Researcher: A methionine on one of the target's helices lies against a tryptophan of our nanobody. The target is an SCP2 domain-containing protein from an unclassified Hyphomicrobium, possibly just one domain of it.

Target: MIGLFERLPALVEANADLVKRGRFLSTDFALVVGATPLLVRVEAGRVTSVARGPFLLRPWTFSITAAPETWLKLLKPVPDPGTHDLMALSKVGLARIEGNLQPFMANLQVIKDIVTAPRALM

Starting nanobody: QVQLVESGGGLVQPGGSLRLSCAASGFTFSINTMSWVRQAPGEGFEWVSSINDGGRINDGDSAKGRFTTSRDDAKNTLYLQMSNLQPEDTGVYYCATSYYLSPGNYRLSWGQGTQVTVSS

What holds them together?

Modeller: Every structure and outcome here is computed, not measured. Numbering is sequential along each chain, without an antibody scheme. The binder's framework residues Phe45, Trp47, Tyr94 and Trp110 cover a helical patch including target Met87, Lys91 and Met105, while CDR3 runs along the target's Arg96 to Gly99.

Researcher: With Ser98Trp and Tyr106Leu in the binder's CDR3, how well does it bind?

Modeller: Probably far less well, and no reliable pose emerges. Ser98 grazes target Leu101, where tryptophan may not fit, and leucine could weaken the contact Tyr106 makes with that same residue. The start remains the baseline.

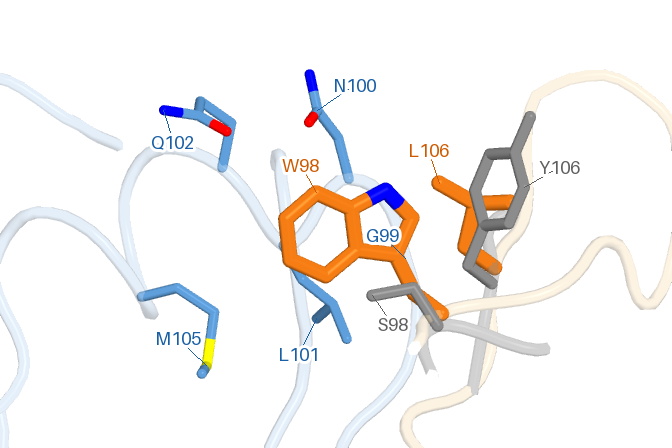
Ser98Trp and Tyr106Leu near target Gly99 and Leu101, with old side chains gray, new ones orange and target residues blue. Here and below, any dashes link polar atoms that lie close in one sampled model; the text counts only contacts that most of the models share.

Researcher: What do Gly104Ala and Arg107Tyr mean for engagement?

Modeller: It is probably much weaker, with no dependable placement. Tyrosine cannot keep Arg107's salt bridge to target Glu98, and alanine may restrict the loop where it brushes target Gly99 and Asn100.

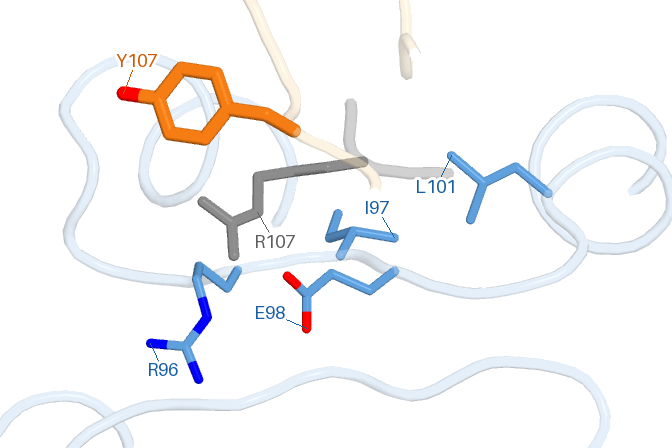
Arg107Tyr, overlaid on the earlier pose, beside target Arg96 and Glu98.

Researcher: True or false: Ser35Phe with Arg107Pro changes binding very little.

Modeller: False; predicted binding improves greatly, making this the baseline. In CDR1, Ser35 hardly reaches target Met105, whereas phenylalanine rests against target Leu101, Gln102 and Met105, plausibly filling a hydrophobic gap. Proline gives up the salt bridge but also removes a positive charge near target Arg96. Binder Val37 now meets target Met87 and Met105, and binder Ser50 hydrogen-bonds to target Gln102, though some contacts elsewhere disappear.

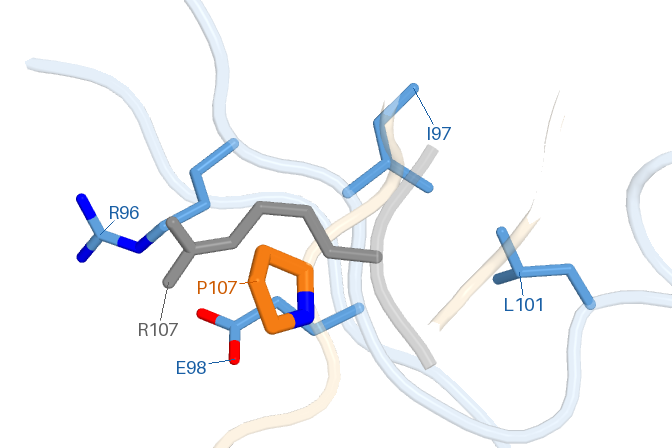
Arg107Pro beside target Arg96, Ile97 and Glu98.

Researcher: Do Ser98Asp and Leu108Phe help, hurt or make no difference?

Modeller: They are predicted to hurt badly, leaving the pose unresolved. Ser98 now hydrogen-bonds to the backbone of target Gly99, and Leu108 nestles among target Ile97, Leu101 and Met105. Aspartate may bury a charge, and phenylalanine may be too bulky.

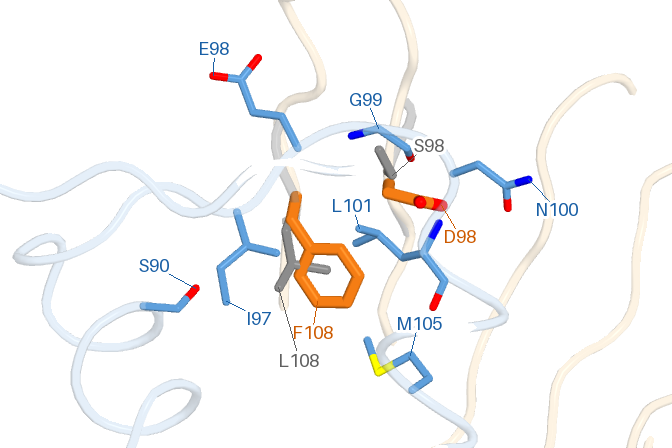
Ser98Asp and Leu108Phe, overlaid on the earlier pose, near target Ile97, Gly99 and Leu101.

Researcher: How does the variant with Phe35Ser and Tyr106Gln compare with the baseline?

Modeller: It is expected to bind far more weakly and has no trustworthy pose. Serine removes the ring against target Leu101 and Met105. Tyr106 hydrogen-bonds to target Glu98 and Gly99 through its backbone, which glutamine could also do, so I suspect position 35 more.

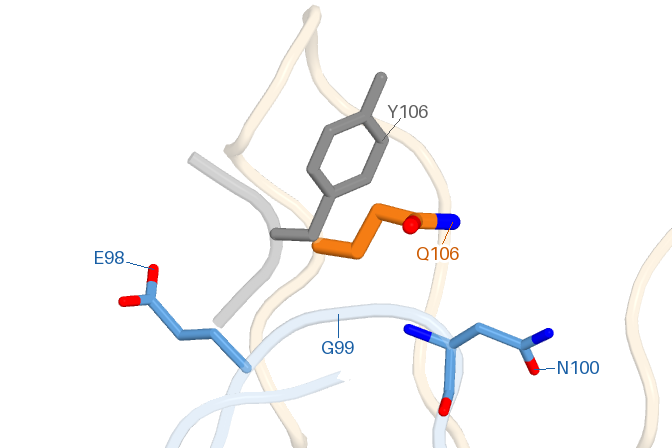
Tyr106Gln beside target Glu98, Gly99 and Asn100.

Researcher: If we make Pro103Tyr and Tyr106Asn, do we lose affinity?

Modeller: No, we are predicted to gain it, and both carry forward. Position 103 has no lasting target contact either way, and Asn106 only skims target Glu98, losing the backbone hydrogen bonds. However, binder Pro107 settles against target Arg96 and Glu98, and binder Leu108 regains target Met87. The loop may be seated better.

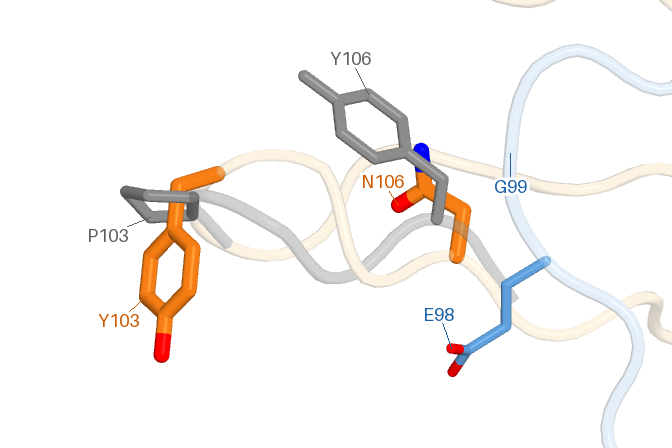
Pro103Tyr and Tyr106Asn, with target Glu98 and Gly99.

Researcher: How good is binding after Phe35Leu and Asn105His?

Modeller: Probably much poorer, with no credible complex. Leucine is hydrophobic, but may not span target Leu101 and Met105 as the ring does. Asn105 only brushes target Arg58 and Glu98, although histidine's share of the loss is unknown.

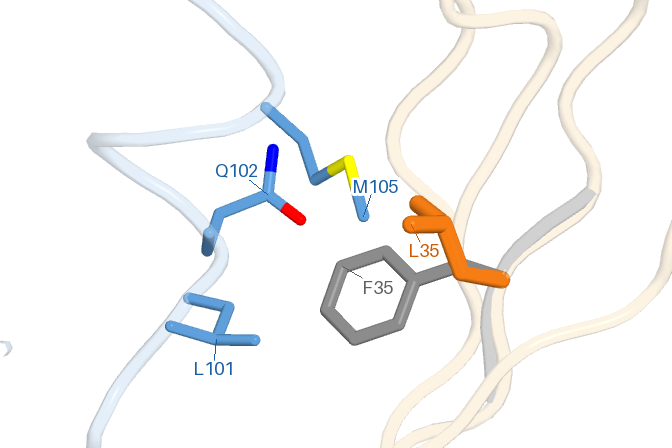
Phe35Leu, overlaid on the earlier pose, facing target Leu101, Gln102 and Met105.

Researcher: Predict the effect of Phe35Val and Leu108Ile on engagement.

Modeller: Probably far weaker engagement; the binder's position becomes uncertain. Valine shortens the reach toward target Met105. Isoleucine branches nearer the backbone than leucine, which could spoil the fit among target Met87, Ile97, Leu101 and Met105.

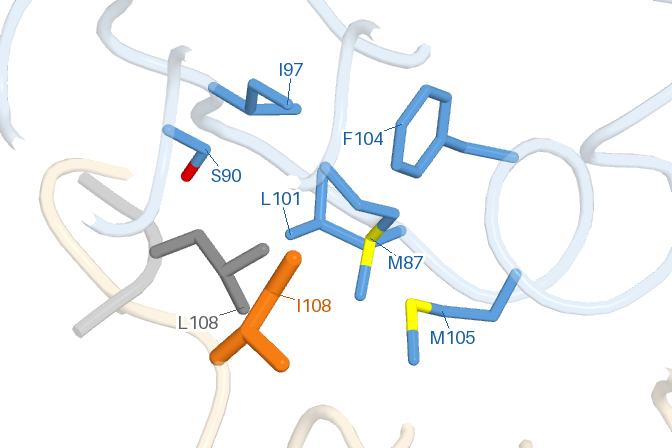
Leu108Ile amid target Met87, Ile97, Leu101 and Met105.

Researcher: Is it true that Ser50Asn with Asn105Glu leaves binding much the same?

Modeller: No, predicted binding deteriorates. In CDR2, asparagine keeps Ser50's hydrogen bond to target Gln102. Glu105 grazes target Glu98, so repulsion is possible, and binder Trp110 loses its packing against target Ser90.

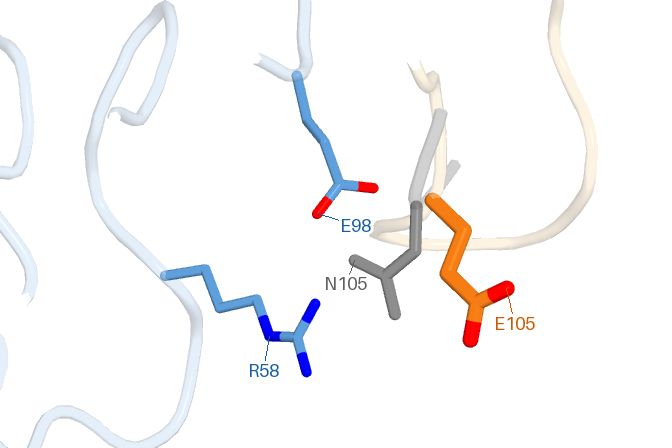
Asn105Glu near target Arg58 and Glu98.

Researcher: How would you rate Tyr99Glu with Tyr100Arg?

Modeller: The pair is predicted to help and joins the baseline. Neither CDR3 position touches the target consistently, before or after. Binder Asn105 comes to rest against target Gly99, while binder Pro107 loses its packing against target Glu98. The contacts don't explain the gain.

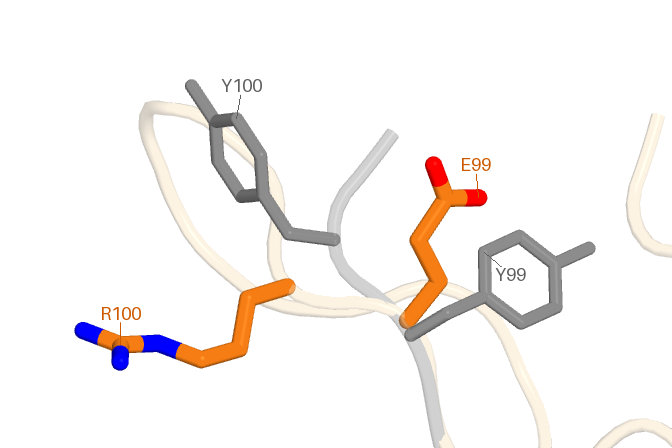
Tyr99Glu and Tyr100Arg, with no target residue close enough to draw.

Researcher: Describe binding with Pro107Tyr and Leu108Met.

Modeller: It is computed to be far weaker than the baseline's, without a settled pose. Tyrosine gives up proline's rigidity beside target Arg96. Flexible methionine may fill the hydrophobic hollow less snugly than Leu108, whose backbone also bonds to target Ile97.

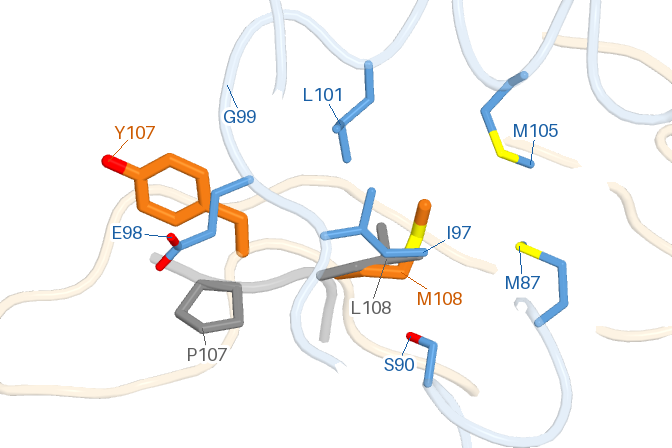
Pro107Tyr and Leu108Met near target Met87, Ile97 and Glu98.

Researcher: Do Ser98Val and Tyr103His cost us affinity?

Modeller: Yes, predicted affinity falls sharply. Valine still touches target Leu101 but has no hydroxyl, and the hydrogen bond to target Gly99 disappears. Binder Asn105 also leaves that glycine. Position 103 stays clear of the target, so the serine's loss seems the likelier cause.

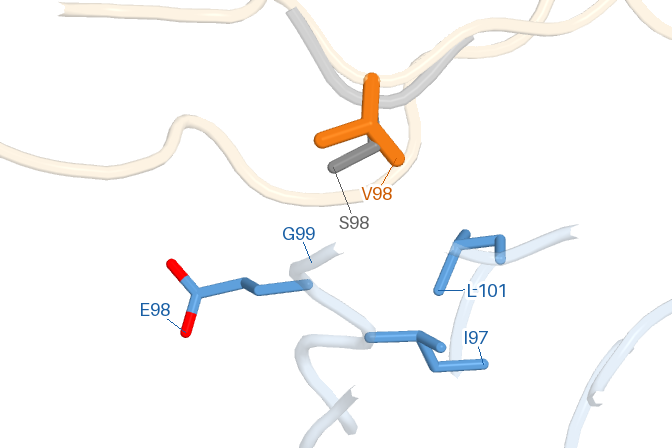
Ser98Val beside target Gly99 and Leu101.

Researcher: After Ser50Asp and Leu108Thr, how well does it bind?

Modeller: Probably far worse, with no convincing arrangement. Aspartate puts a charge where serine bonds to target Gln102, and small, polar threonine would probably underfill the space between target Met87 and Leu101.

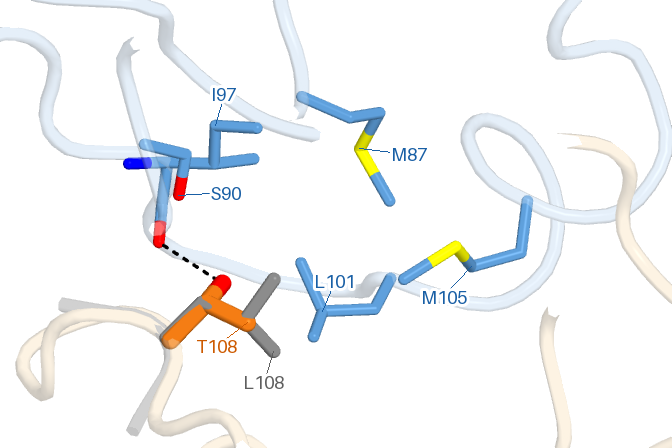
Leu108Thr among target Met87, Ile97, Leu101 and Met105.

Researcher: What happens to engagement with Ser98Arg and Pro107Arg?

Modeller: It probably weakens greatly, and the pose is indeterminate. Arginine may be too long for serine's place by target Gly99. Arg107 would return a positive charge beside target Arg96, though the starting design accommodates that.

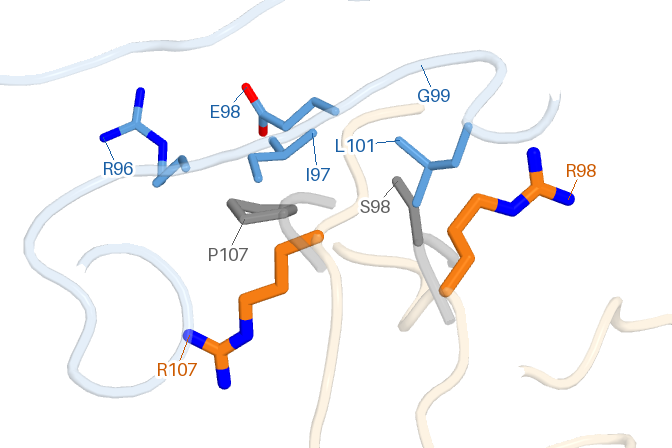
Ser98Arg and Pro107Arg along target Arg96 to Gly99.

Researcher: True or false: Ser98Tyr with Leu108Asn hardly alters binding.

Modeller: False; modelled binding deteriorates severely, with no reliable placement. Tyrosine probably crowds the spot by target Gly99, while asparagine puts a polar amide into leucine's hydrophobic surroundings.

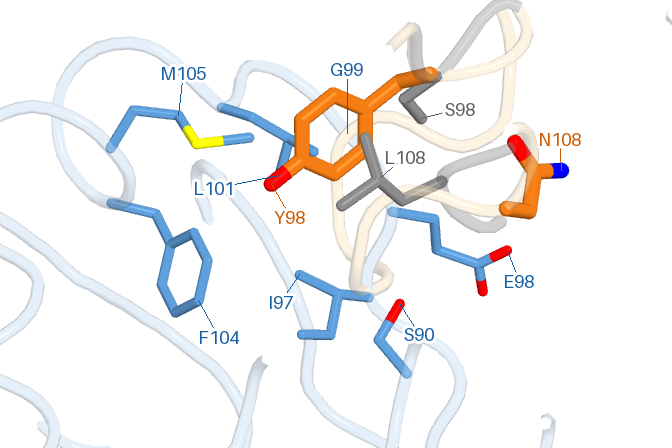
Ser98Tyr and Leu108Asn, overlaid on the earlier pose, near target Ile97, Gly99 and Leu101.

Researcher: Are Phe35Ser and Asn106Phe helpful, harmful or neutral?

Modeller: Very harmful, by prediction. Phe106 skims target Ile97 and Glu98 just as asparagine does, but Ser35 keeps only a faint touch on target Met105. The contacts of binder Val37 and Ser50 that arrive with Phe35 also vanish, suggesting that the ring seats this whole face.

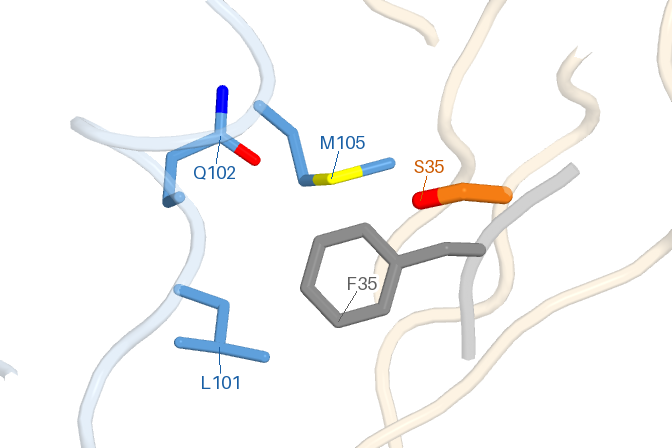
Phe35Ser facing target Leu101, Gln102 and Met105.

Researcher: How does a variant carrying Ser98Met and Pro107Arg bind?

Modeller: Far more weakly than the baseline, the predictions say, and without a clear pose. Methionine lacks serine's hydroxyl for target Gly99, and arginine again replaces proline beside target Arg96. Either could be responsible.

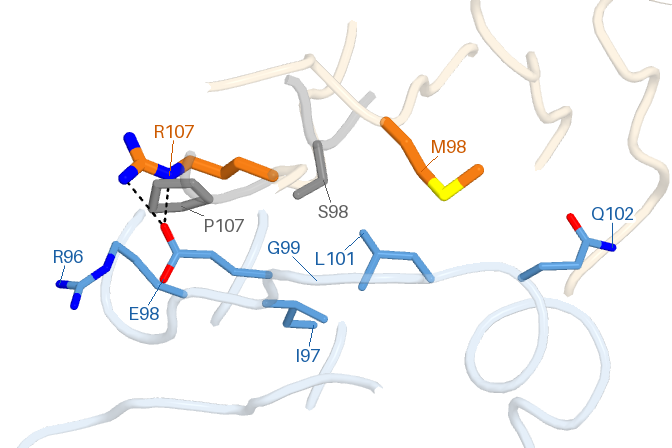
Ser98Met and Pro107Arg near target Arg96, Gly99 and Leu101.

Researcher: If we make Ser50Gln and Asn105His, does affinity drop?

Modeller: Yes, predicted affinity drops steeply. Histidine keeps the contact with target Gly99. Glutamine touches target Gln102 without serine's hydrogen bond, and binder Asn58 loses contact with that residue too, so the longer side chain may disturb this edge.

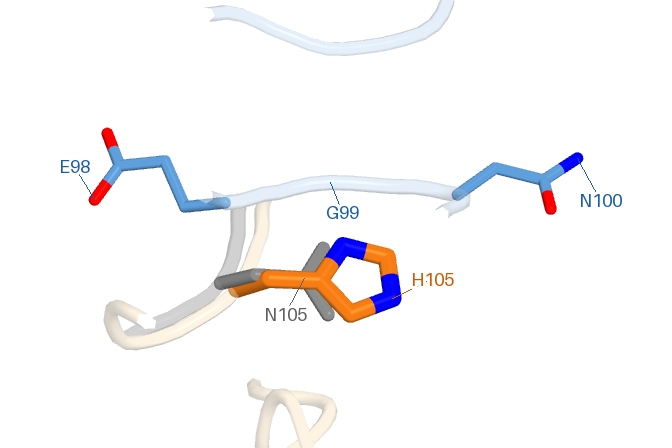
Asn105His beside target Glu98, Gly99 and Asn100.

Researcher: Which design comes out best?

Modeller: The one carrying Ser35Phe, Tyr99Glu, Tyr100Arg, Pro103Tyr, Tyr106Asn and Arg107Pro. It is predicted to bind far better than the start, with a confidently modelled interface.

Final nanobody: QVQLVESGGGLVQPGGSLRLSCAASGFTFSINTMFWVRQAPGEGFEWVSSINDGGRINDGDSAKGRFTTSRDDAKNTLYLQMSNLQPEDTGVYYCATSERLSYGNNPLSWGQGTQVTVSS

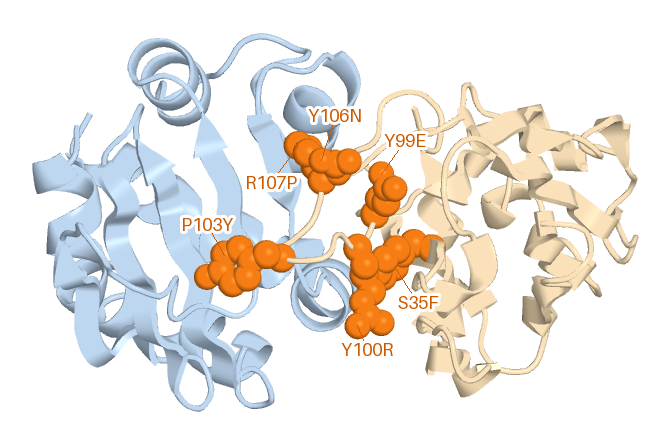
The final complex, with the target pale blue, the binder pale orange and side chains that differ from the start as orange spheres.

Researcher: What does this target want from a binder?

Modeller: The predictions favor close-fitting hydrophobic cover for target Met87, Leu101 and Met105. On the binder, that means an aromatic ring at 35 and leucine at 108, with its backbone bonded to target Ile97, surrounded by Val37, Phe45, Trp47, Tyr94 and Trp110. They favor small serines at 98 and 50 for hydrogen bonds to target Gly99 and Gln102, and proline at 107 beside target Arg96. Binder positions 99, 100, 103 and 106 can change, though not every replacement fares well.

Substitutions always come in pairs, so each preference is an inference. With that caution, the predictions argue against shrinking Phe35, reshaping Leu108, or adding bulk or charge at either serine.